# Side-chain preferences at a nanobody interface with MmcQ

The surface of the MmcQ protein covered by this nanobody consists mainly of loops and adjoining strands. It combines a lysine- and arginine-rich stretch with several aromatic side chains and accessible backbone groups. All structures and binding effects described here are predicted by computation, and none is an experimental observation.

Target sequence: MDLKNRLIAFAQTFNDVQIDHPFAKFPEYQVLRHRKSGKWFGLLMTVEKQKLGLEGTEMIGILDVKAAPEMVSIINQSRGYLPAYHMNKNHWLTALLDGSVSEKQLQSLLRDSYERTR

Starting nanobody (VHH) sequence: QLQLVESGGGLVQPGGSLRLSCEASGSISRIDLTAWYRQAPGKQRELVAWIASSGSTNYADSVKGRFTISRDNAKNTVYLQMNSLRPEDTAIYYCAAWLNFEDPDEDHWGKGTPVTVSS

The predicted pose of the binder on its target:
Amino acid sequence: MDLKNRLIAFAQTFNDVQIDHPFAKFPEYQVLRHRKSGKWFGLLMTVEKQKLGLEGTEMIGILDVKAAPEMVSIINQSRGYLPAYHMNKNHWLTALLDGSVSEKQLQSLLRDSYERTR
Amino acid sequence: QLQLVESGGGLVQPGGSLRLSCEASGSISRIDLTAWYRQAPGKQRELVAWIASSGSTNYADSVKGRFTISRDNAKNTVYLQMNSLRPEDTAIYYCAAWLNFEDPDEDHWGKGTPVTVSS
Repeated sequence: MDLKNRLIAFAQTFNDVQIDHPFAKFPEYQVLRHRKSGKWFGLLMTVEKQKLGLEGTEMIGILDVKAAPEMVSIINQSRGYLPAYHMNKNHWLTALLDGSVSEKQLQSLLRDSYERTR
Repeated sequence: QLQLVESGGGLVQPGGSLRLSCEASGSISRIDLTAWYRQAPGKQRELVAWIASSGSTNYADSVKGRFTISRDNAKNTVYLQMNSLRPEDTAIYYCAAWLNFEDPDEDHWGKGTPVTVSS
């Protein structure tokens, strides 16, 4: 099972989680939402590096999560993180799924996002 | 700026039906989540139902089997069909929406449409 699917499986151990595909043009994009409220806490995408401001044209997996604004400002300076792709850059961040961020750290980001969007 | 306008509220007897409409002023294709909330006097606002752009829906337990939420993209409108109405359904009903990209945390709310269920 690849990293993306392991992260989805990890998120599904939380209560009240629904996986959704709200983008007909990008059927592989997956939203993690709270079932009761419908609110998002995670977004998994595969995008071309160039669209992220990175060198190259190959596809890369990314995870968007919500985080505290002070955490967003600090973590955006760290390897493996970017200002949120498509999401509000003050409240969301993007983590690369290329191995530069450990799976344990990615799991921590998912749990924090889940808890703060409850 | 997205604007939402509710309509269809009114006075109805118990057991009756109403259909609420929420019309969006912009293209509904940019909206992922649309939800109906309600607030009775002196109570907290509560979620009634939501519909996502994927077609996925969810309902509060108190309205399951009686209310149906639906979306008509051609009319930029979300509907709430309310059947078998009860006095406990009396409230101001609000439409709320969230975009599918850009700022999913930014909420947009209508002004509300009152519903009274009374003998």

Residues are numbered sequentially along each chain, without an antibody numbering scheme, and all mutations are in the binder. In the starting design, CDR1 meets target R33, G38, K39 and W40. CDR2 lies against target Q18, D20, P22 and the loop from R35 to G38, while CDR3 reaches target F23, K39, K66 and the region from H86 to W92. Each mutant is compared with its parent, the best design up to that point.

1. N58Y/F101L is predicted to be severely damaging. In the parent, binder N58 in CDR2 rests on target R35 and hydrogen-bonds to its backbone, while binder F101 in CDR3 lies against target F23 and H86. The mutant cannot be placed reliably on the target. Tyrosine may crowd the first site, or leucine may cover the second less well than a ring, but the effects cannot be separated.

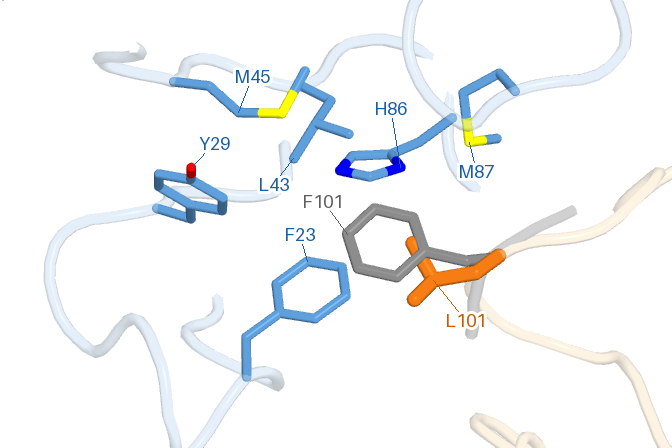
F101L is shown near target F23, L43, H86 and M87, with the old side chain in gray, the new one in orange and target residues in blue. These views use one predicted model apiece and draw its polar contacts as dashes; the text follows the consensus of the predictions, so the two can differ.

2. W98R leaves predicted affinity about the same, and the parent is kept. Binder W98 in CDR3 lies against target K39, whereas arginine hydrogen-bonds to the backbone of target S37. Elsewhere, binder L33 and D103 lose their packing against target K39 and N88, respectively, and binder N58 loses its backbone hydrogen bond. The new bond may offset these losses.

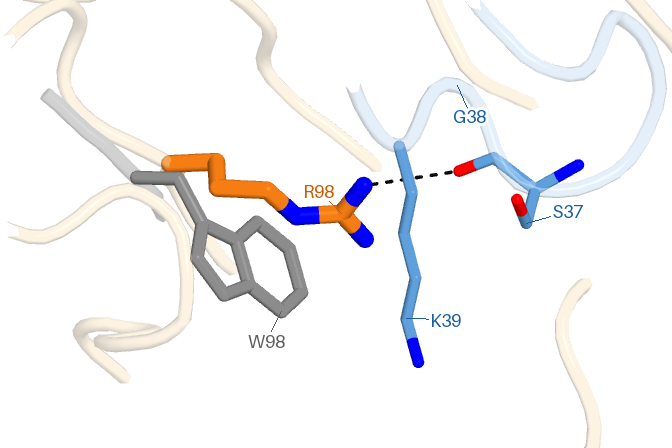
W98R is shown beside target S37, G38 and K39.

3. With W98M/N100Y, predicted affinity falls sharply. The parent sets these CDR3 residues against target K39 and F23, respectively, and no dependable binding arrangement emerges for the mutant. Methionine lacks the broad face of tryptophan, and tyrosine needs more room than asparagine. Either change, or both, could be responsible.

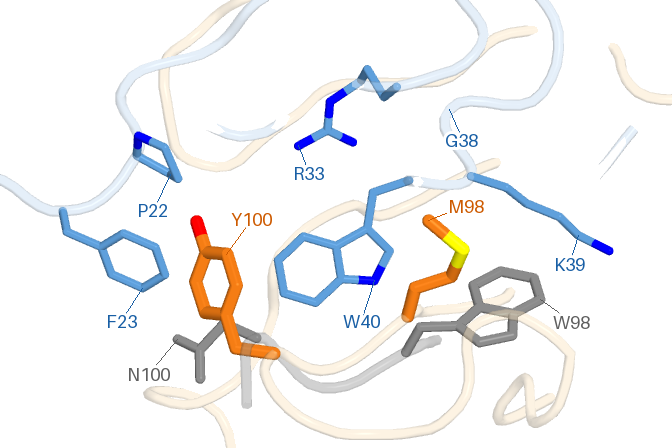
W98M and N100Y appear with target P22, F23, K39 and W40.

4. S56N is predicted to be advantageous, and this mutant becomes the parent. Serine at this CDR2 position hydrogen-bonds to target Q18, while the longer asparagine bonds to target D20 on the same strand. Pairing an amide with a charged carboxylate plausibly explains the gain, which comes although binder L33 no longer rests on target K39, nor binder N58 on target R35.

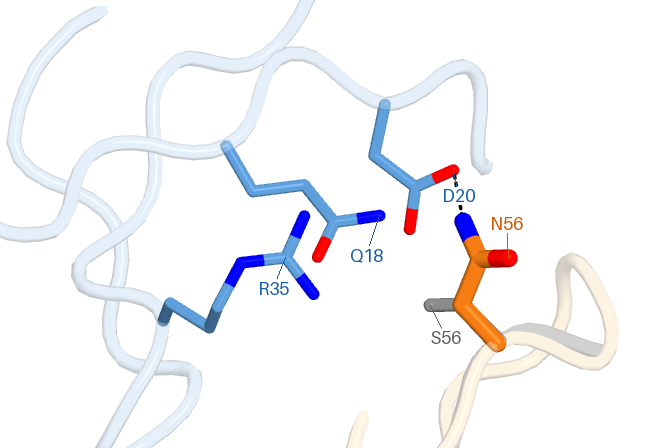
S56N is drawn with target Q18, D20 and R35.

5. W98Y/D103G causes a large fall in predicted affinity. In the parent, binder W98 covers target K39, and binder D103 both touches and hydrogen-bonds to target N88. The mutant's position on the target is uncertain. A smaller ring, the loss of the aspartate contacts and a more flexible CDR3 are all possible causes.

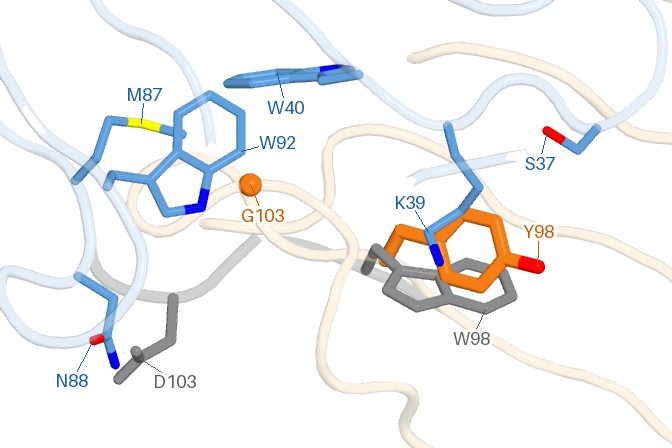
W98Y/D103G is laid onto the parent's pose near target K39, M87, N88 and W92.

6. For D32G, the predicted effect is strongly damaging. Binder D32 in CDR1 forms a salt bridge with target R33, and it also lies against target W40 and hydrogen-bonds to it. Glycine has no side chain to supply these interactions, and the mutant yields no reliable complex. The aspartate therefore appears to anchor CDR1.

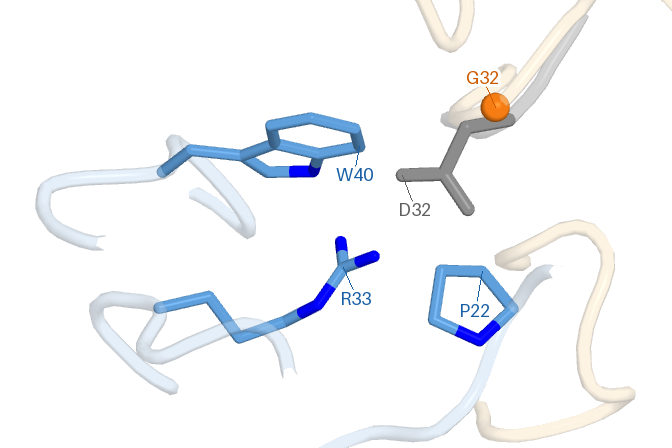
D32G is shown with target P22, R33 and W40.

7. Predicted affinity drops steeply with A52L. Binder A52 in CDR2 only grazes target D20 and R33, and the leucine mutant cannot be positioned with confidence. Light contact need not mean spare room: a branched, nonpolar side chain probably crowds these charged target residues, which are partners of binder S54, N56 and D32.

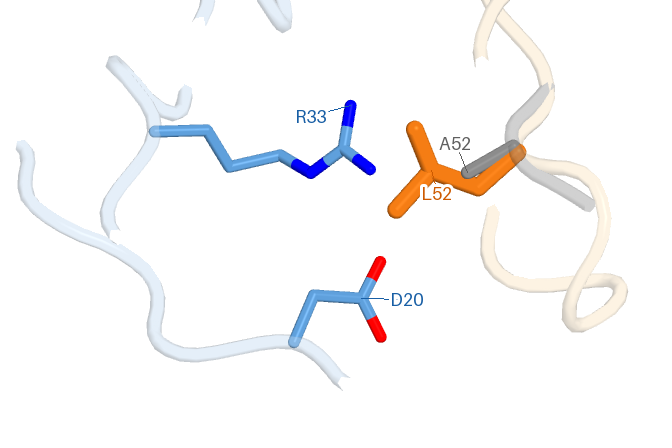
A52L is overlaid on the parent's pose beside target D20 and R33.

8. N58T is predicted to be highly damaging. Both asparagine and threonine at this CDR2 position hydrogen-bond to the backbone of target R35, so the contacts do not explain the result. The shorter, β-branched threonine may make that bond with less favorable geometry, although this is conjecture.

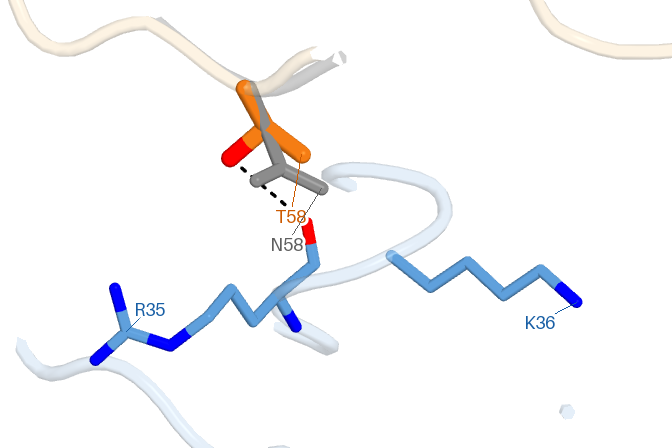
N58T appears next to target R35 and K36.

9. With R30S/E106N, predicted affinity rises, and both mutations are carried forward. Neither position, in CDR1 and CDR3 respectively, contacts the target steadily before or after. Elsewhere, binder F101 gains packing against target W40 and L43, and binder L33 regains target K39. Binder W50 and N100 lose packing against target R33 and W40, respectively, and binder D103 loses its hydrogen bond to target N88. The benefit may come from an indirect resettling of the loops, and it cannot be assigned to either mutation alone.

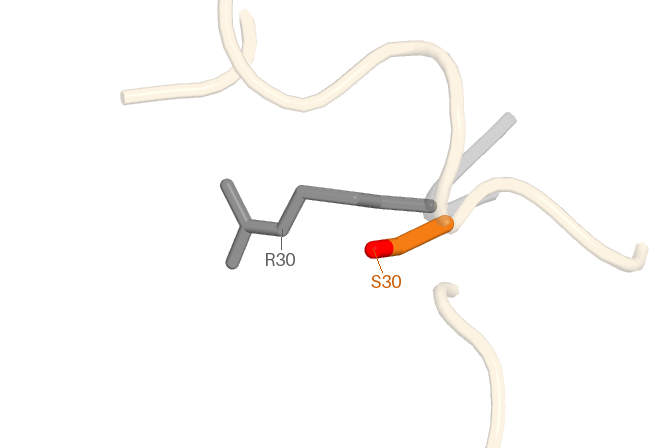
R30S is shown with no target residue near enough to be drawn.

10. S53M is predicted to be tolerated, with no clear change, and is not retained. Serine at this CDR2 position makes only glancing contact with target P22 in the parent, and methionine does the same. The longer side chain apparently finds room without burying much useful surface.

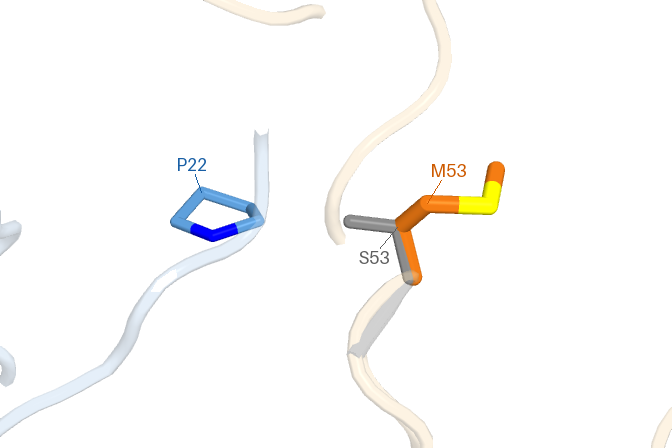
S53M is drawn beside target P22.

11. W50H/F101E greatly lowers predicted affinity. Binder W50 in CDR2 lies along target R35, S37 and G38 and hydrogen-bonds to the backbone of target R35 and K36. Binder F101 sits among target F23, W40, L43, H86 and M87. No trustworthy pose is obtained for the mutant. Histidine offers less surface and glutamate brings charge to a largely nonpolar site, so both could contribute.

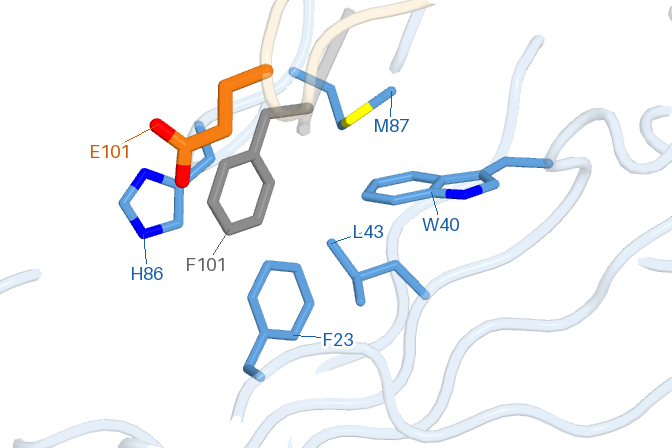
F101E is laid onto the parent's pose among target F23, W40, L43, H86 and M87.

12. W98E is predicted to be very damaging. The tryptophan that lay against target K39 is removed, and the binding mode becomes uncertain. Glutamate might be expected to pair with lysine, yet it was arginine that was tolerated here. This suggests that a large side chain able to reach along the target loop matters more than simple charge complementarity.

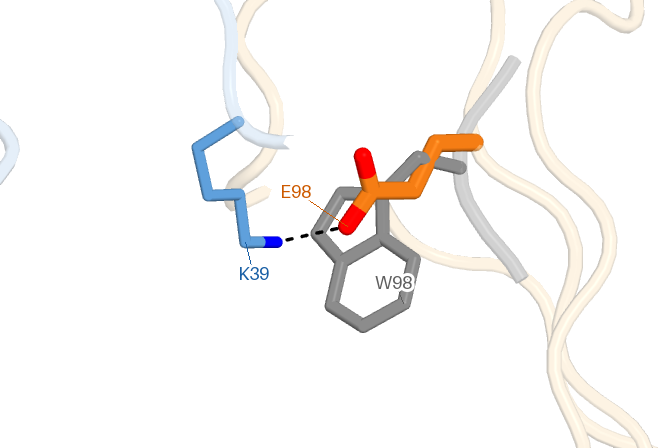
W98E appears alongside target K39.

13. D32W sends predicted affinity far below that of the parent. Tryptophan cannot reproduce the aspartate's salt bridge to target R33 and may be too bulky to fit beside target W40; the mutant has no well-defined placement. Since glycine is also damaging, the site seems to call for a small acidic side chain.

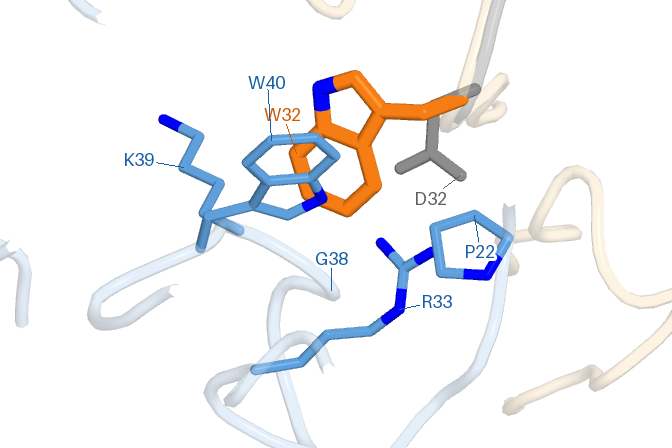
D32W is superimposed on the parent's pose near target P22, R33, K39 and W40.

14. Predicted affinity is essentially unchanged by P104Y, so the parent stays. Binder P104 in CDR3 rests on target K39 and W92. Tyrosine keeps the former, exchanges the latter for target W40 and M87, and hydrogen-bonds to the W40 backbone. Binder E102 and D105 gain hydrogen bonds to target H86 and W92, respectively. However, binder F101 loses target W40 and M87, and binder D103 loses a salt bridge to target K66. The gains and losses appear to cancel.

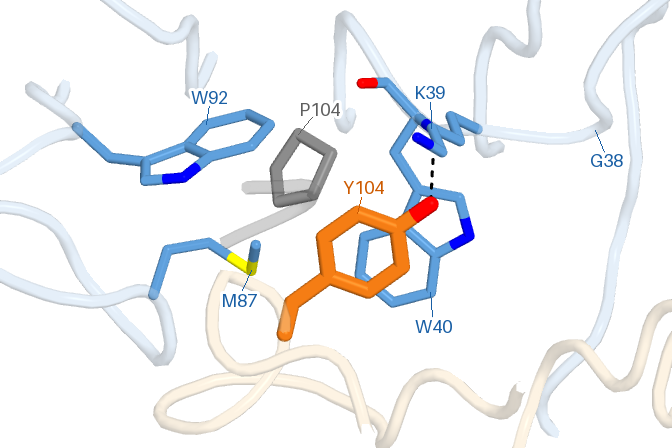
P104Y is shown near target K39, W40, M87 and W92, with the parent laid onto the mutant's pose.

15. D32F/P104A is predicted to be severely damaging. It removes both the carboxylate that engages target R33 and W40 and the proline ring that meets target K39 and W92, and the complex cannot be modelled with confidence. The other substitutions of binder D32 suggest that its loss could suffice, but the contribution of alanine is unknown.

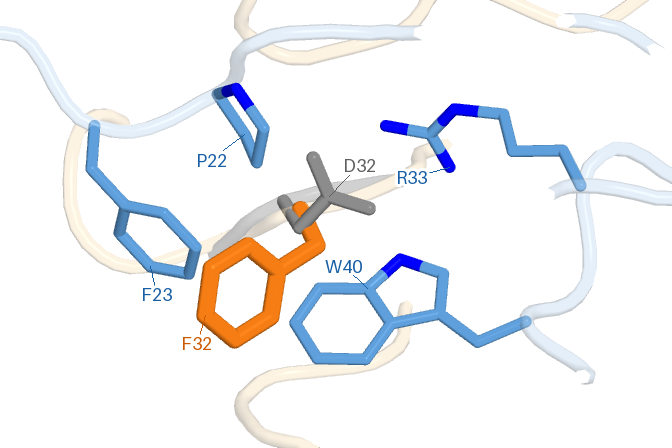
D32F is overlaid on the parent's pose with target P22, F23, R33 and W40.

16. Predicted affinity falls with P104Q. Glutamine still touches target K39 but lies against target W40 in place of W92. Binder D103 trades its hydrogen bond to target W92 for one to target H91, and binder L33 loses contact with target K39. As tyrosine is tolerated here, a ring may suit this position better than a flexible polar chain.

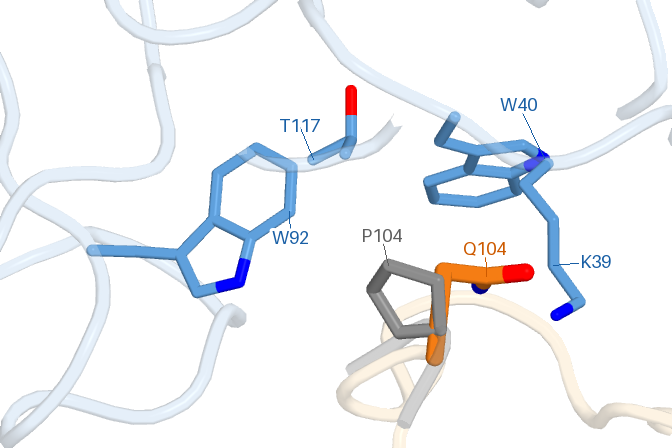
P104Q is drawn with target K39, W40, W92 and T117.

17. F101Y is predicted to be advantageous and is retained. Tyrosine occupies the same site as phenylalanine, among target F23, W40, L43, H86 and M87, while binder P104 gains contact with target T117. No hydrogen bond to the target is evident for the added hydroxyl, so the gain may reflect a closer fit or a small shift of CDR3.

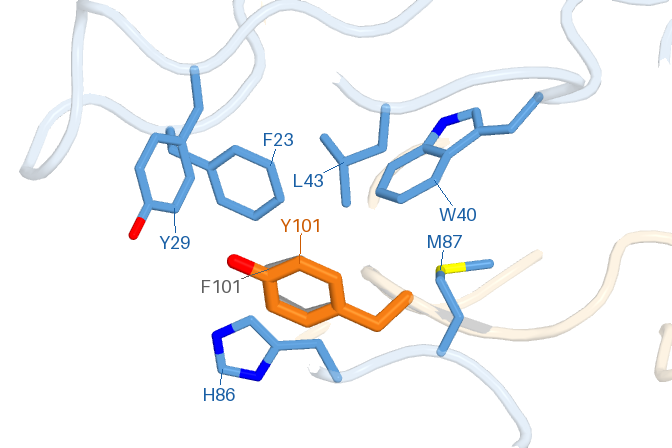
F101Y is shown among target F23, Y29, W40, L43, H86 and M87.

The best design of the series is mutant 17, which carries R30S/S56N/F101Y/E106N. It ranks far above the starting design in predicted binding, and its interface is modelled with confidence.

Final sequence: QLQLVESGGGLVQPGGSLRLSCEASGSISSIDLTAWYRQAPGKQRELVAWIASSGNTNYADSVKGRFTISRDNAKNTVYLQMNSLRPEDTAIYYCAAWLNYEDPDNDHWGKGTPVTVSS

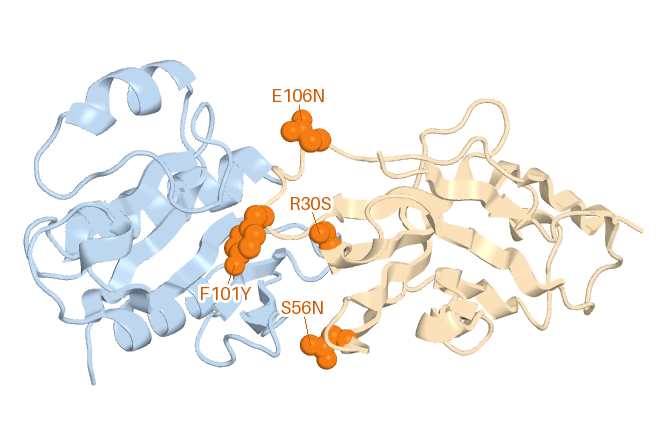
The whole final complex is shown with the target in pale blue, the binder in pale orange and the side chains that differ from the start as orange spheres.

Against this surface of MmcQ, the predictions favor a binder that combines well-placed polar groups with aromatic packing. In CDR1, they favor aspartate at position 32, paired with target R33 and W40, next to a leucine that covers target G38 and K39. In CDR2, they favor asparagine at 56 for target D20, asparagine at 58 for the backbone of target R35, and a small residue at 52. Binder W50 spans the adjoining target loop, although its contribution is not tested alone.

In CDR3, the predictions favor an aromatic residue at 101, tyrosine over phenylalanine, in the site lined by target F23, W40, L43, H86 and M87. Position 98 accepts tryptophan or arginine, and position 104 proline or tyrosine, while binder D103 and D105 supply acidic partners for target K66. Away from direct contact, serine at 30 and asparagine at 106 are favored as a pair. The changes to avoid, by the same predictions, are glycine or an aromatic residue at binder position 32, leucine-sized bulk at 52, threonine at 58, glutamate at 98 and, less severely, glutamine at 104.